# Minibinder variants against Strongyloidea CutA

The target was the putative divalent-cation tolerance protein CutA from Strongyloidea.

Target sequence: MAASLGSTLSRMRNIRVVYVTAPTKDVALQIARAAVQRKVAACVNIVPGVTSIYEWEGKLHEDSEVVLIFKTQEKHVEELHKVVVENHNYEIPAFVSIATDAESSQYANWLLNQTK

Starting binder sequence: MSVLEQFKKAMRRAYPIIKRLLVSLSLRNFGMSMKDLDRYEAEPLDIEQDGDTVYASGTIYVYARGRRIRIRFNMVFEDGWMSVEVEMEELPN

Modelled complex:
Amino acid sequence: MAASLGSTLSRMRNIRVVYVTAPTKDVALQIARAAVQRKVAACVNIVPGVTSIYEWEGKLHEDSEVVLIFKTQEKHVEELHKVVVENHNYEIPAFVSIATDAESSQYANWLLNQTK
Amino acid sequence: MSVLEQFKKAMRRAYPIIKRLLVSLSLRNFGMSMKDLDRYEAEPLDIEQDGDTVYASGTIYVYARGRRIRIRFNMVFEDGWMSVEVEMEELPN
């Protein structure tokens, strides 16, 4: 598996970028506020005006949505997911956690302090 | 809904955004930004299901300022969420 394959991802890295979609800005704000207040995300970027275009079952779909980008620690991803589900009106919201090593150590320290 | 259907539903909207995020992270990792991007090319995902877990892997090539970055990533979808692990390498030109 990944550990046995000697992945180049740092095993010491605990920073996560989490992507979530919401149907409206109001829902996104509710989720974002809850996540930051509960200290399971250091910050959230809310990107309104996103149009998702994709093909499903032979049909072309165009959906309007709002994207949230969370910065947090690995240890908080499960609780962040709970916050998202609790405040999301989709049955199955998109929730994608991405391991990253691209952040500076100063930013990483700030993030860890905001989410201790 | 099956786990594969849940994965496909989630990825339909998310995958274009995930690709852009991975490209942006790769550029930052090598001292560049999105303004330096010329193009990127994503290979089709290799998708497998094992019980209640979906595994997906893929490769993206990023071209910026005459440099080429290869992003290899593995996704695990289980219990209503997806985690992504990423390897990034600048290729010689």
């Amino acid at each position: 598996m990944a550990a046995s394959l000697g992945s180049t991802l740092s095993r010491m890295r605990n920073i996560r970028v989490v992507y979530v979609t919401a149907p409206t800005k109001d829902v996104a704000l509710q989720i974002a506020r809850a996540a930051v207040q509960r200290k399971v995300a250091a910050c959230v970027n809310i990107v309104p005006g996103v149009t998702s275009i994709y093909e499903w079952e032979g049909k072309l779909h165009e959906d309007s949505e709002v994207v949230l980008i969370f910065k947090t620690q690995e240890k908080h991803v499960e609780e962040l997911h709970k916050v998202v589900v609790e405040n999301h009106n989709y049955e199955i919201p998109a929730f994608v956690s991405i391991a990253t090593d691209a952040e500076s150590s100063q930013y990483a320290n700030w993030l860890l302090n905001q989410t201790k | 809904m099956s786990v594969l259907e849940q994965f496909k539903k989630a990825m339909r909207r998310a995958y274009p955004i995930i690709k852009r995020l991975l490209v942006s992270l790769s550029l930052r990792n090598f001292g560049m930004s999105m303004k330096d991007l010329d193009r990127y090319e994503a290979e089709p995902l290799d998708i497998e299901q094992d019980g209640d877990t979906v595994y997906a892997s893929g490769t993206i090539y990023v071209y910026a300022r005459g440099r080429r970055i290869r992003i290899r990533f593995n996704m695990v979808f289980e219990d209503g969420w997806m985690s992504v692990e990423v390897e990034m390498e600048e290729l010689p030109n």

All structures and shifts in binding described here were computed, not measured.

## Step 1: A14H

Binder Ala14, in helix 1, became histidine. The starting design had no reliable placement on the target, so the alanine's contacts were unknown. The change was predicted to strengthen binding, and this variant became the parent, the design on which further changes were made. His14 hydrogen-bonded to target Tyr19 and packed against Thr21 and Ala94. A compact polar ring probably helped to locate the helix as a methyl group could not.

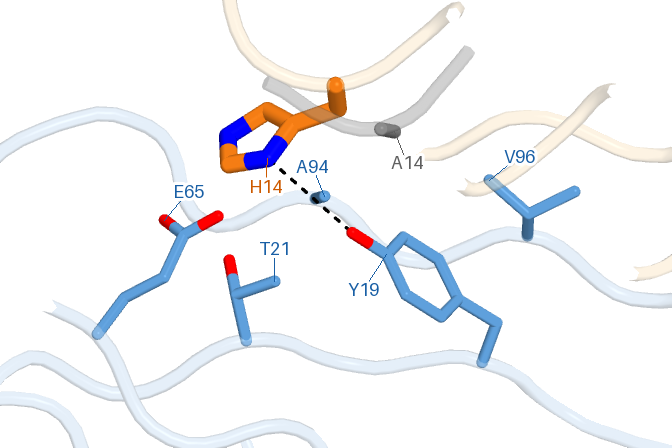
A14H, with the old side chain in gray, the new one in orange and target residues, including Tyr19, Thr21 and Ala94, in blue. Only one of the repeated predictions is pictured each time, with dashes for its possible hydrogen bonds; the text goes by what most predictions agree on, which may be fewer bonds.

## Step 2: K8Y/H14Y/M82F

Binder Lys8, resting on target Trp56, and His14, bonded to target Tyr19, both became tyrosine. Met82 in strand 5, which made backbone hydrogen bonds with target Phe95 and Ser97 and touched Val96, became phenylalanine. Binding was predicted to weaken, and the parent stayed. The variant could not be placed reliably, leaving no contacts to show which change was responsible.

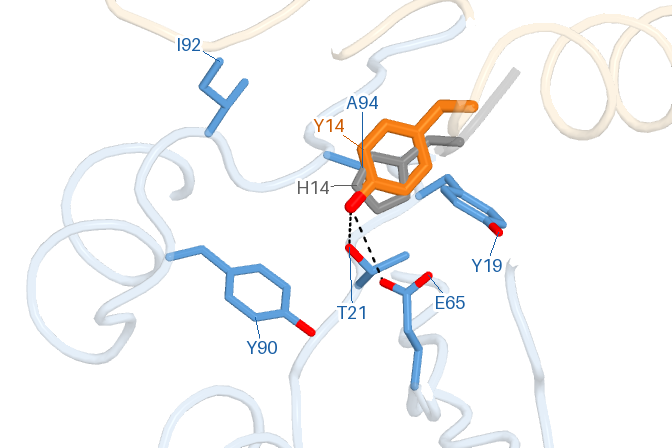
H14Y beside target Tyr19, Thr21 and Ala94.

## Step 3: V86P

Proline replaced binder Val86, a strand 5 residue that only grazed target Ile98 and Ala99. This was predicted to strengthen binding greatly and was kept. Pro86 packed against both residues. Elsewhere, binder Leu25 reached target Thr100 and binder Glu85 formed a salt bridge with target Arg16, while binder Leu22 left target Ile98. Proline restricts the backbone, which may have seated this part of the strand more closely.

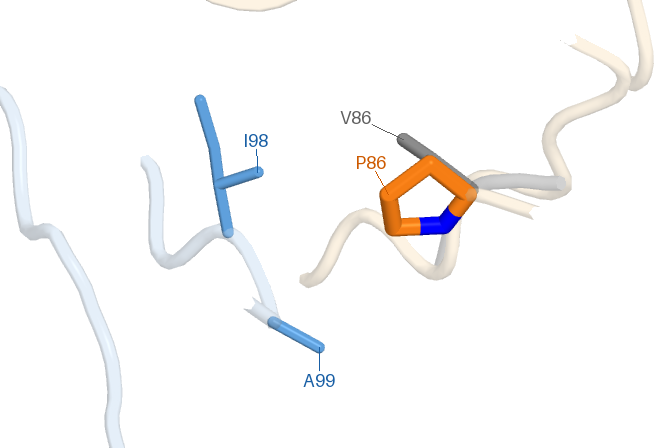
V86P next to target Ile98 and Ala99.

## Step 4: K8W/K9Q/G80K

Binder Lys8 and Lys9, both lying against target Trp56, became tryptophan and glutamine. Loop residue Gly80, which skimmed target His81, Pro93 and Phe95, became lysine. The set was predicted to weaken binding and was dropped. Both new helix residues still met target Trp56, and binder Lys80 packed against target Ile92, so the contacts did not explain the decline.

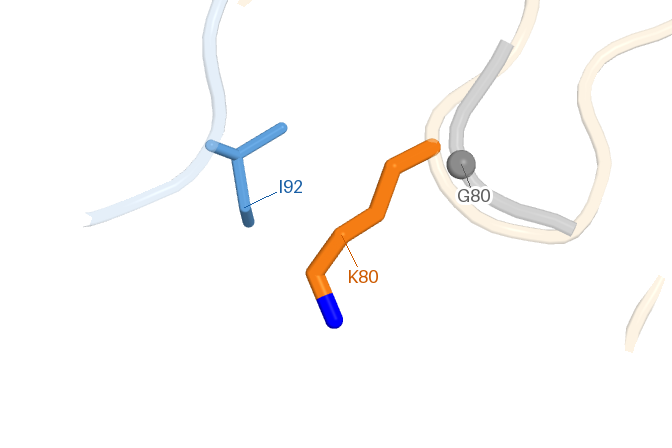
G80K with target Ile92.

## Step 5: R12A/W81F

Binder Arg12, in helix 1 against target Tyr54 and Trp56, became alanine. Trp81, in strand 5 against target Val77, Glu78, His81 and Phe95, became phenylalanine. Predicted binding was essentially unchanged, and the parent was retained. Ala12 made only glancing contact, Phe81 traded target Glu78 for Ser97, and binder Ser83 gained a hydrogen bond to target Arg16. The smaller aromatic ring apparently covered this patch adequately.

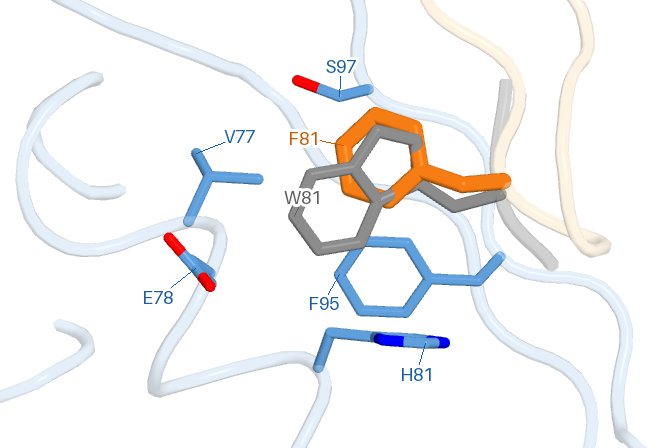
W81F among target Val77, Glu78, His81, Phe95 and Ser97.

## Step 6: W81F/M82I

The same replacement of binder Trp81 was paired with isoleucine at Met82, whose side chain lay on target Val96. The pair left predicted binding about level and was not kept. Phe81 touched only target His81 and Phe95, while Ile82 preserved both the packing and the backbone bonds to target Phe95 and Ser97. Isoleucine suits strands, which may explain why the pairing survived.

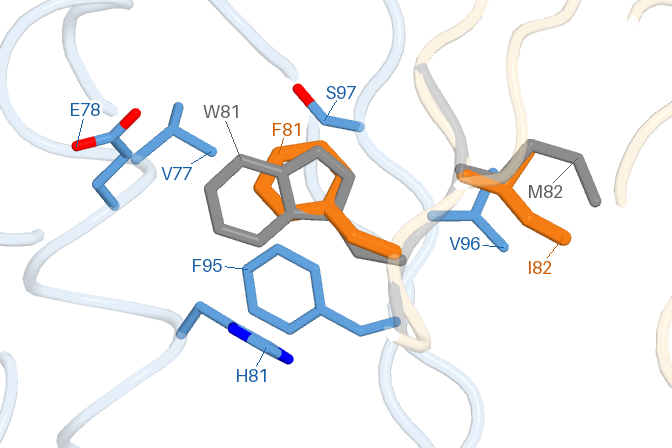
W81F/M82I near target His81, Phe95, Val96 and Ser97.

## Step 7: L21V

Binder Leu21, which extended from helix 1 to target Tyr19, Ile69 and Ile98, was shortened to valine. This change was predicted to weaken binding, so leucine stayed. Val21 reached only target Ile98. It was probably too short to fill this hydrophobic site, and its branching near the backbone is also less suited to a helix.

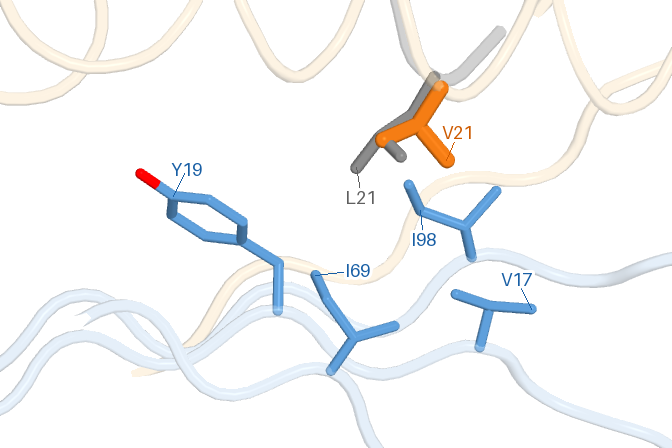
L21V among target Val17, Tyr19, Ile69 and Ile98.

## Step 8: R13E/I18T/S83T

Binder Arg13, in helix 1, lay against target Tyr54 and formed salt bridges with Asp63 and Glu65; it became glutamate. Threonine replaced both Ile18, on target Val96, and Ser83, which brushed target Arg16 and Ser97. Binding was predicted to weaken sharply, and the set was discarded. Glu13 kept the tyrosine contact but put a negative charge beside target Asp63, while Thr18 scarcely reached target Val96. Repulsion and lost packing probably both contributed.

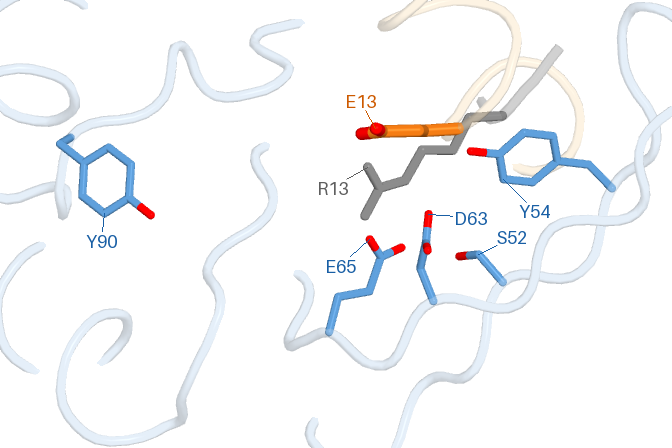
R13E facing target Tyr54, Asp63 and Glu65.

## Step 9: Q6E/W81S/S83W

Binder Gln6, which had no lasting target contact, became glutamate. Trp81, spanning target Val77, Glu78, His81 and Phe95, swapped identities with the lightly engaged Ser83. These changes were predicted to weaken binding greatly and were not kept. Ser81 hardly reached target His81 and Phe95, although Trp83 packed against target Arg16, Val77 and Ser97. A ring farther along the strand seemingly could not substitute for one at position 81.

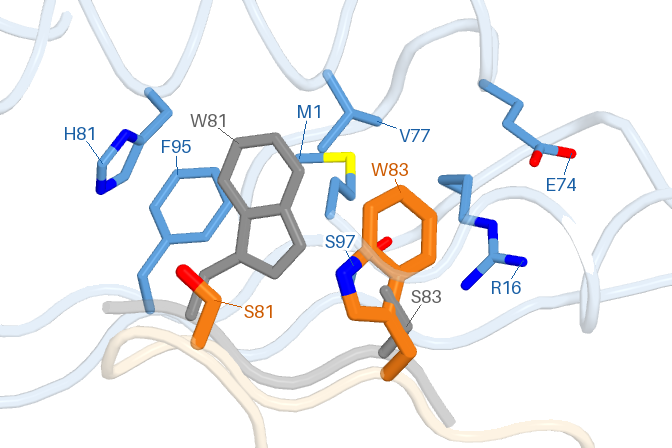
W81S/S83W with target Arg16, Val77, His81, Phe95 and Ser97.

## Step 10: L25A/D79N/E85Y

Binder Leu25, on target Thr100, became alanine; loop residue Asp79, just touching target His81, became asparagine; and Glu85, salt-bridged to target Arg16, became tyrosine. A large weakening of binding was predicted, so the parent stood. None of the new residues held a steady contact. Losing the helix packing and the salt bridge was the likely cause, though their shares could not be separated.

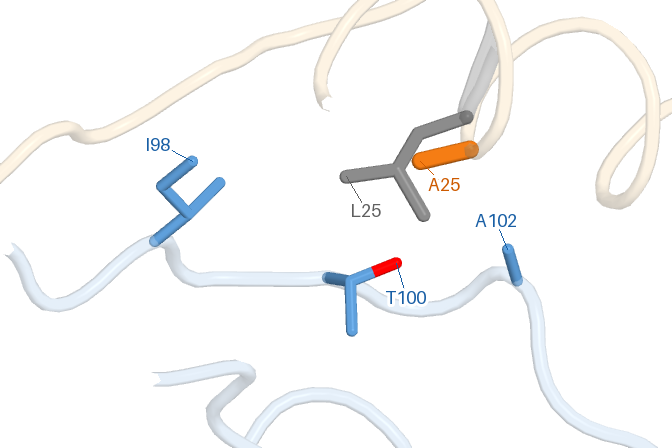
L25A near target Ile98, Thr100 and Ala102.

## Step 11: R13Q/L21F

Glutamine replaced binder Arg13, the partner of target Asp63 and Glu65, and phenylalanine replaced Leu21, which lay on target Tyr19, Ile69 and Ile98. The pair was predicted to weaken binding and was set aside. Gln13 touched target Ser52 and Tyr54 and hydrogen-bonded to Glu65, but the salt bridges were gone. Phe21 met target Val17 and Ile98 and missed Tyr19. Either the lost charge or the altered fit could have been responsible.

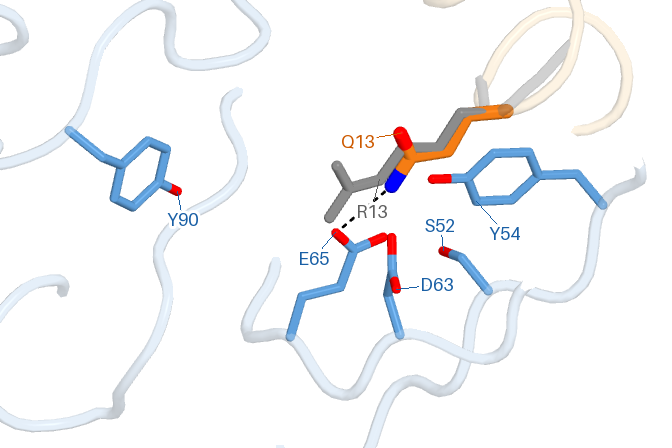
R13Q beside target Ser52, Tyr54, Asp63 and Glu65.

## Step 12: A10M/N29K

In binder helix 1, Ala10, without a stable contact, became methionine, and Asn29, at the edge of target Asp101 and Ala102, became lysine. Together they were predicted to strengthen binding, and both entered the parent. Lys29 formed a salt bridge with target Asp101, Met10 brushed target Val96, and binder Trp81 exchanged target Glu78 for Ser97. The new charge pair was a plausible source of the gain, but neither change was tried alone.

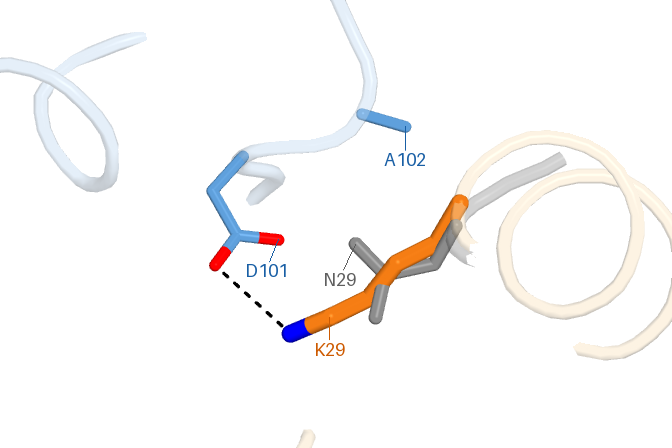
N29K next to target Asp101 and Ala102.

## Step 13: R13W

Binder Arg13, still against target Tyr54 and paired with Asp63 and Glu65, became tryptophan. On its own, this was predicted to weaken binding severely, and it was dropped. Trp13 packed against the same residues without salt bridges. Binder Lys8 also lost target Trp56, and binder Arg28 lost target Ala102. Bulk apparently could not replace positive charge at this acidic patch.

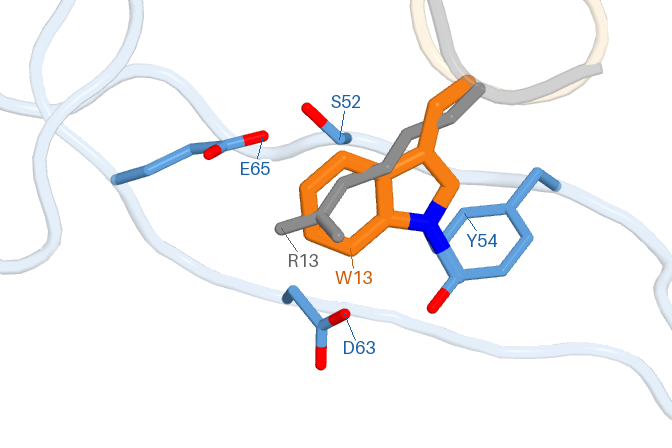
R13W with target Ser52, Tyr54, Asp63 and Glu65.

## Step 14: L21Y/D79S

Tyrosine replaced binder Leu21 at target Tyr19, Ile69 and Ile98, and serine replaced Asp79, which grazed target His81. Binding was predicted to weaken greatly, and neither was kept. Tyr21 lost the leucine's partners and touched only target Val17, whereas Ser79 kept its faint contact. This suggested that a large ring with a polar tip fitted the hydrophobic site poorly.

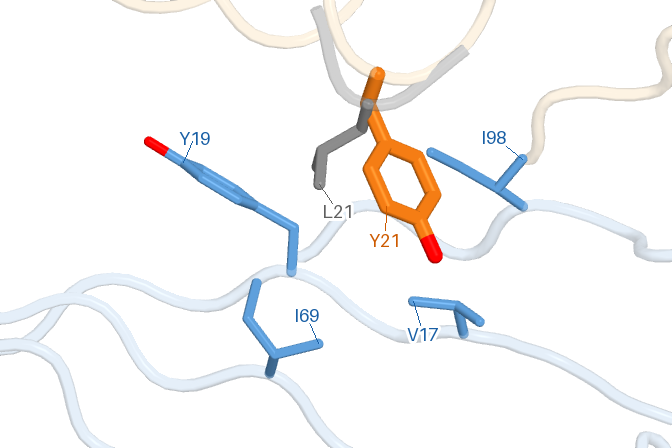
L21Y among target Val17, Tyr19, Ile69 and Ile98.

## Step 15: L21G/S83A

Binder Leu21, in that same site, became glycine, and Ser83, which in this parent hydrogen-bonded to target Arg16, became alanine. The prediction was much weaker binding, so the parent remained. Gly21 had no persistent contact, and Ala83 only skimmed target Arg16 and Ser97. An emptied site, a more flexible helix and the missing hydrogen bond could all have contributed.

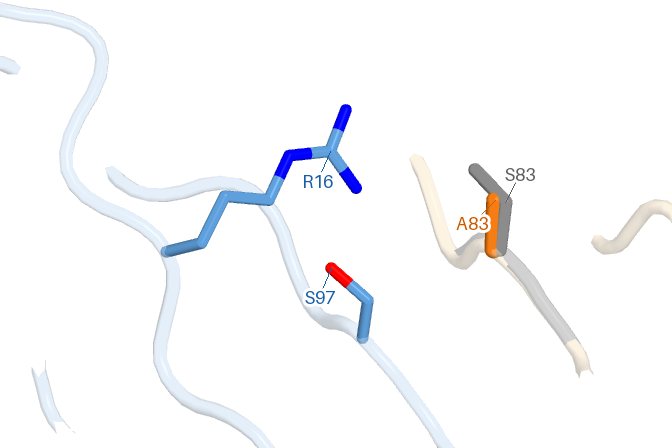
S83A beside target Arg16 and Ser97.

## Step 16: R12A/R13K/R28K

Binder Arg12, on target Trp56, became alanine. Lysine replaced Arg13, paired with target Asp63 and Glu65, and Arg28, which touched target Ala102 and paired with Glu103 near the like-charged Lys71. The combination was predicted to strengthen binding and was carried forward. Lys13 kept the salt bridges and added target Ser52, Lys28 reproduced the arginine's contacts, and Ala12 touched the target only lightly. Such small differences did not clearly explain the gain.

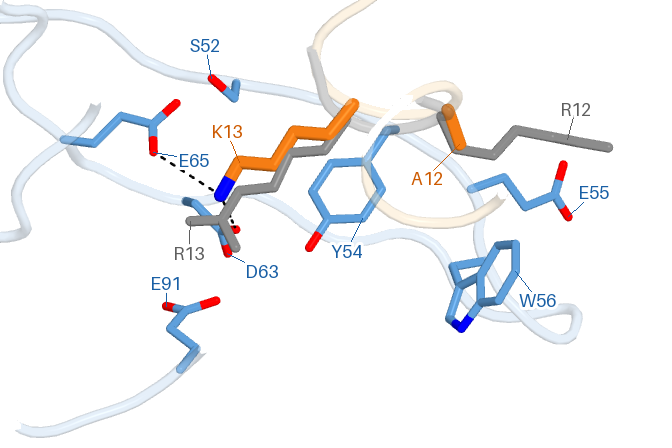
R12A/R13K near target Ser52, Tyr54, Trp56, Asp63 and Glu65.

## Step 17: H14W/K28F/P86F

Binder His14, bonded to target Tyr19 and touching Ala94, became tryptophan. Phenylalanine replaced Lys28, paired with target Glu103, and Pro86, on target Ile98 and Ala99. The set was predicted to weaken binding sharply and was discarded. Trp14 lay on target Tyr19 and Thr21 without the hydrogen bond, Phe28 lost steady contact, and Phe86 kept the proline's partners. The binder shifted, separating its Ile17 from target Tyr19 and its Leu21 from target Ile98, perhaps to accommodate the larger rings.

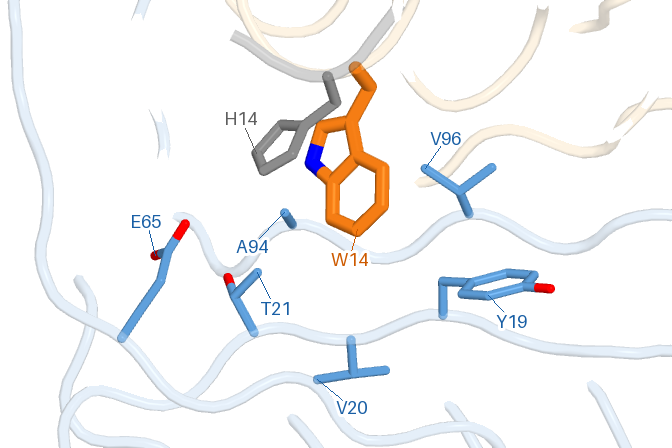
H14W with target Tyr19, Thr21, Ala94 and Val96.

## The design carrying A10M/R12A/R13K/A14H/R28K/N29K/V86P

The best design came from step 16 and was predicted to bind far more strongly than the start, with a confidently modelled interface.

Final binder sequence: MSVLEQFKKMMAKHYPIIKRLLVSLSLKKFGMSMKDLDRYEAEPLDIEQDGDTVYASGTIYVYARGRRIRIRFNMVFEDGWMSVEPEMEELPN

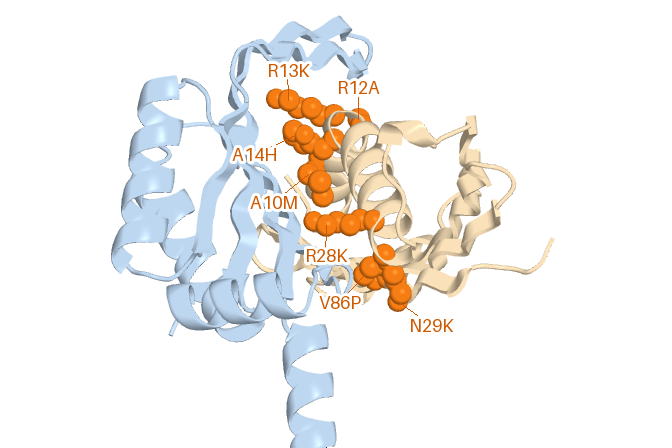
The whole final complex, with the target in pale blue, the binder in pale orange and side chains that differ from the start as orange spheres.

## What the predictions favored

Along binder helix 1, the predictions favored histidine at 14 for a hydrogen bond to target Tyr19, and leucine at 21 against target Tyr19 and Ile98. Binder Ile17, Ile18 and Leu25 extended this packing, while Lys8 and Lys9 lay on target Trp56. Positive side chains suited binder position 13, facing target Asp63 and Glu65, and less certainly positions 28 and 29, facing target Glu103 and Asp101.

Binder strand 5 paired with target Phe95, Ser97 and Ala99 through the backbone of Met82 and Val84. Around this pairing, the favored designs had an aromatic ring at 81, glutamate at 85 opposite target Arg16, and proline at 86.

The predictions argued most directly against valine at binder position 21 and tryptophan at 13. Combined changes also cautioned against glycine or aromatics at 21, neutral or acidic residues at 13, larger rings at 14, serine at 81, and giving up the contacts at 25 and 85.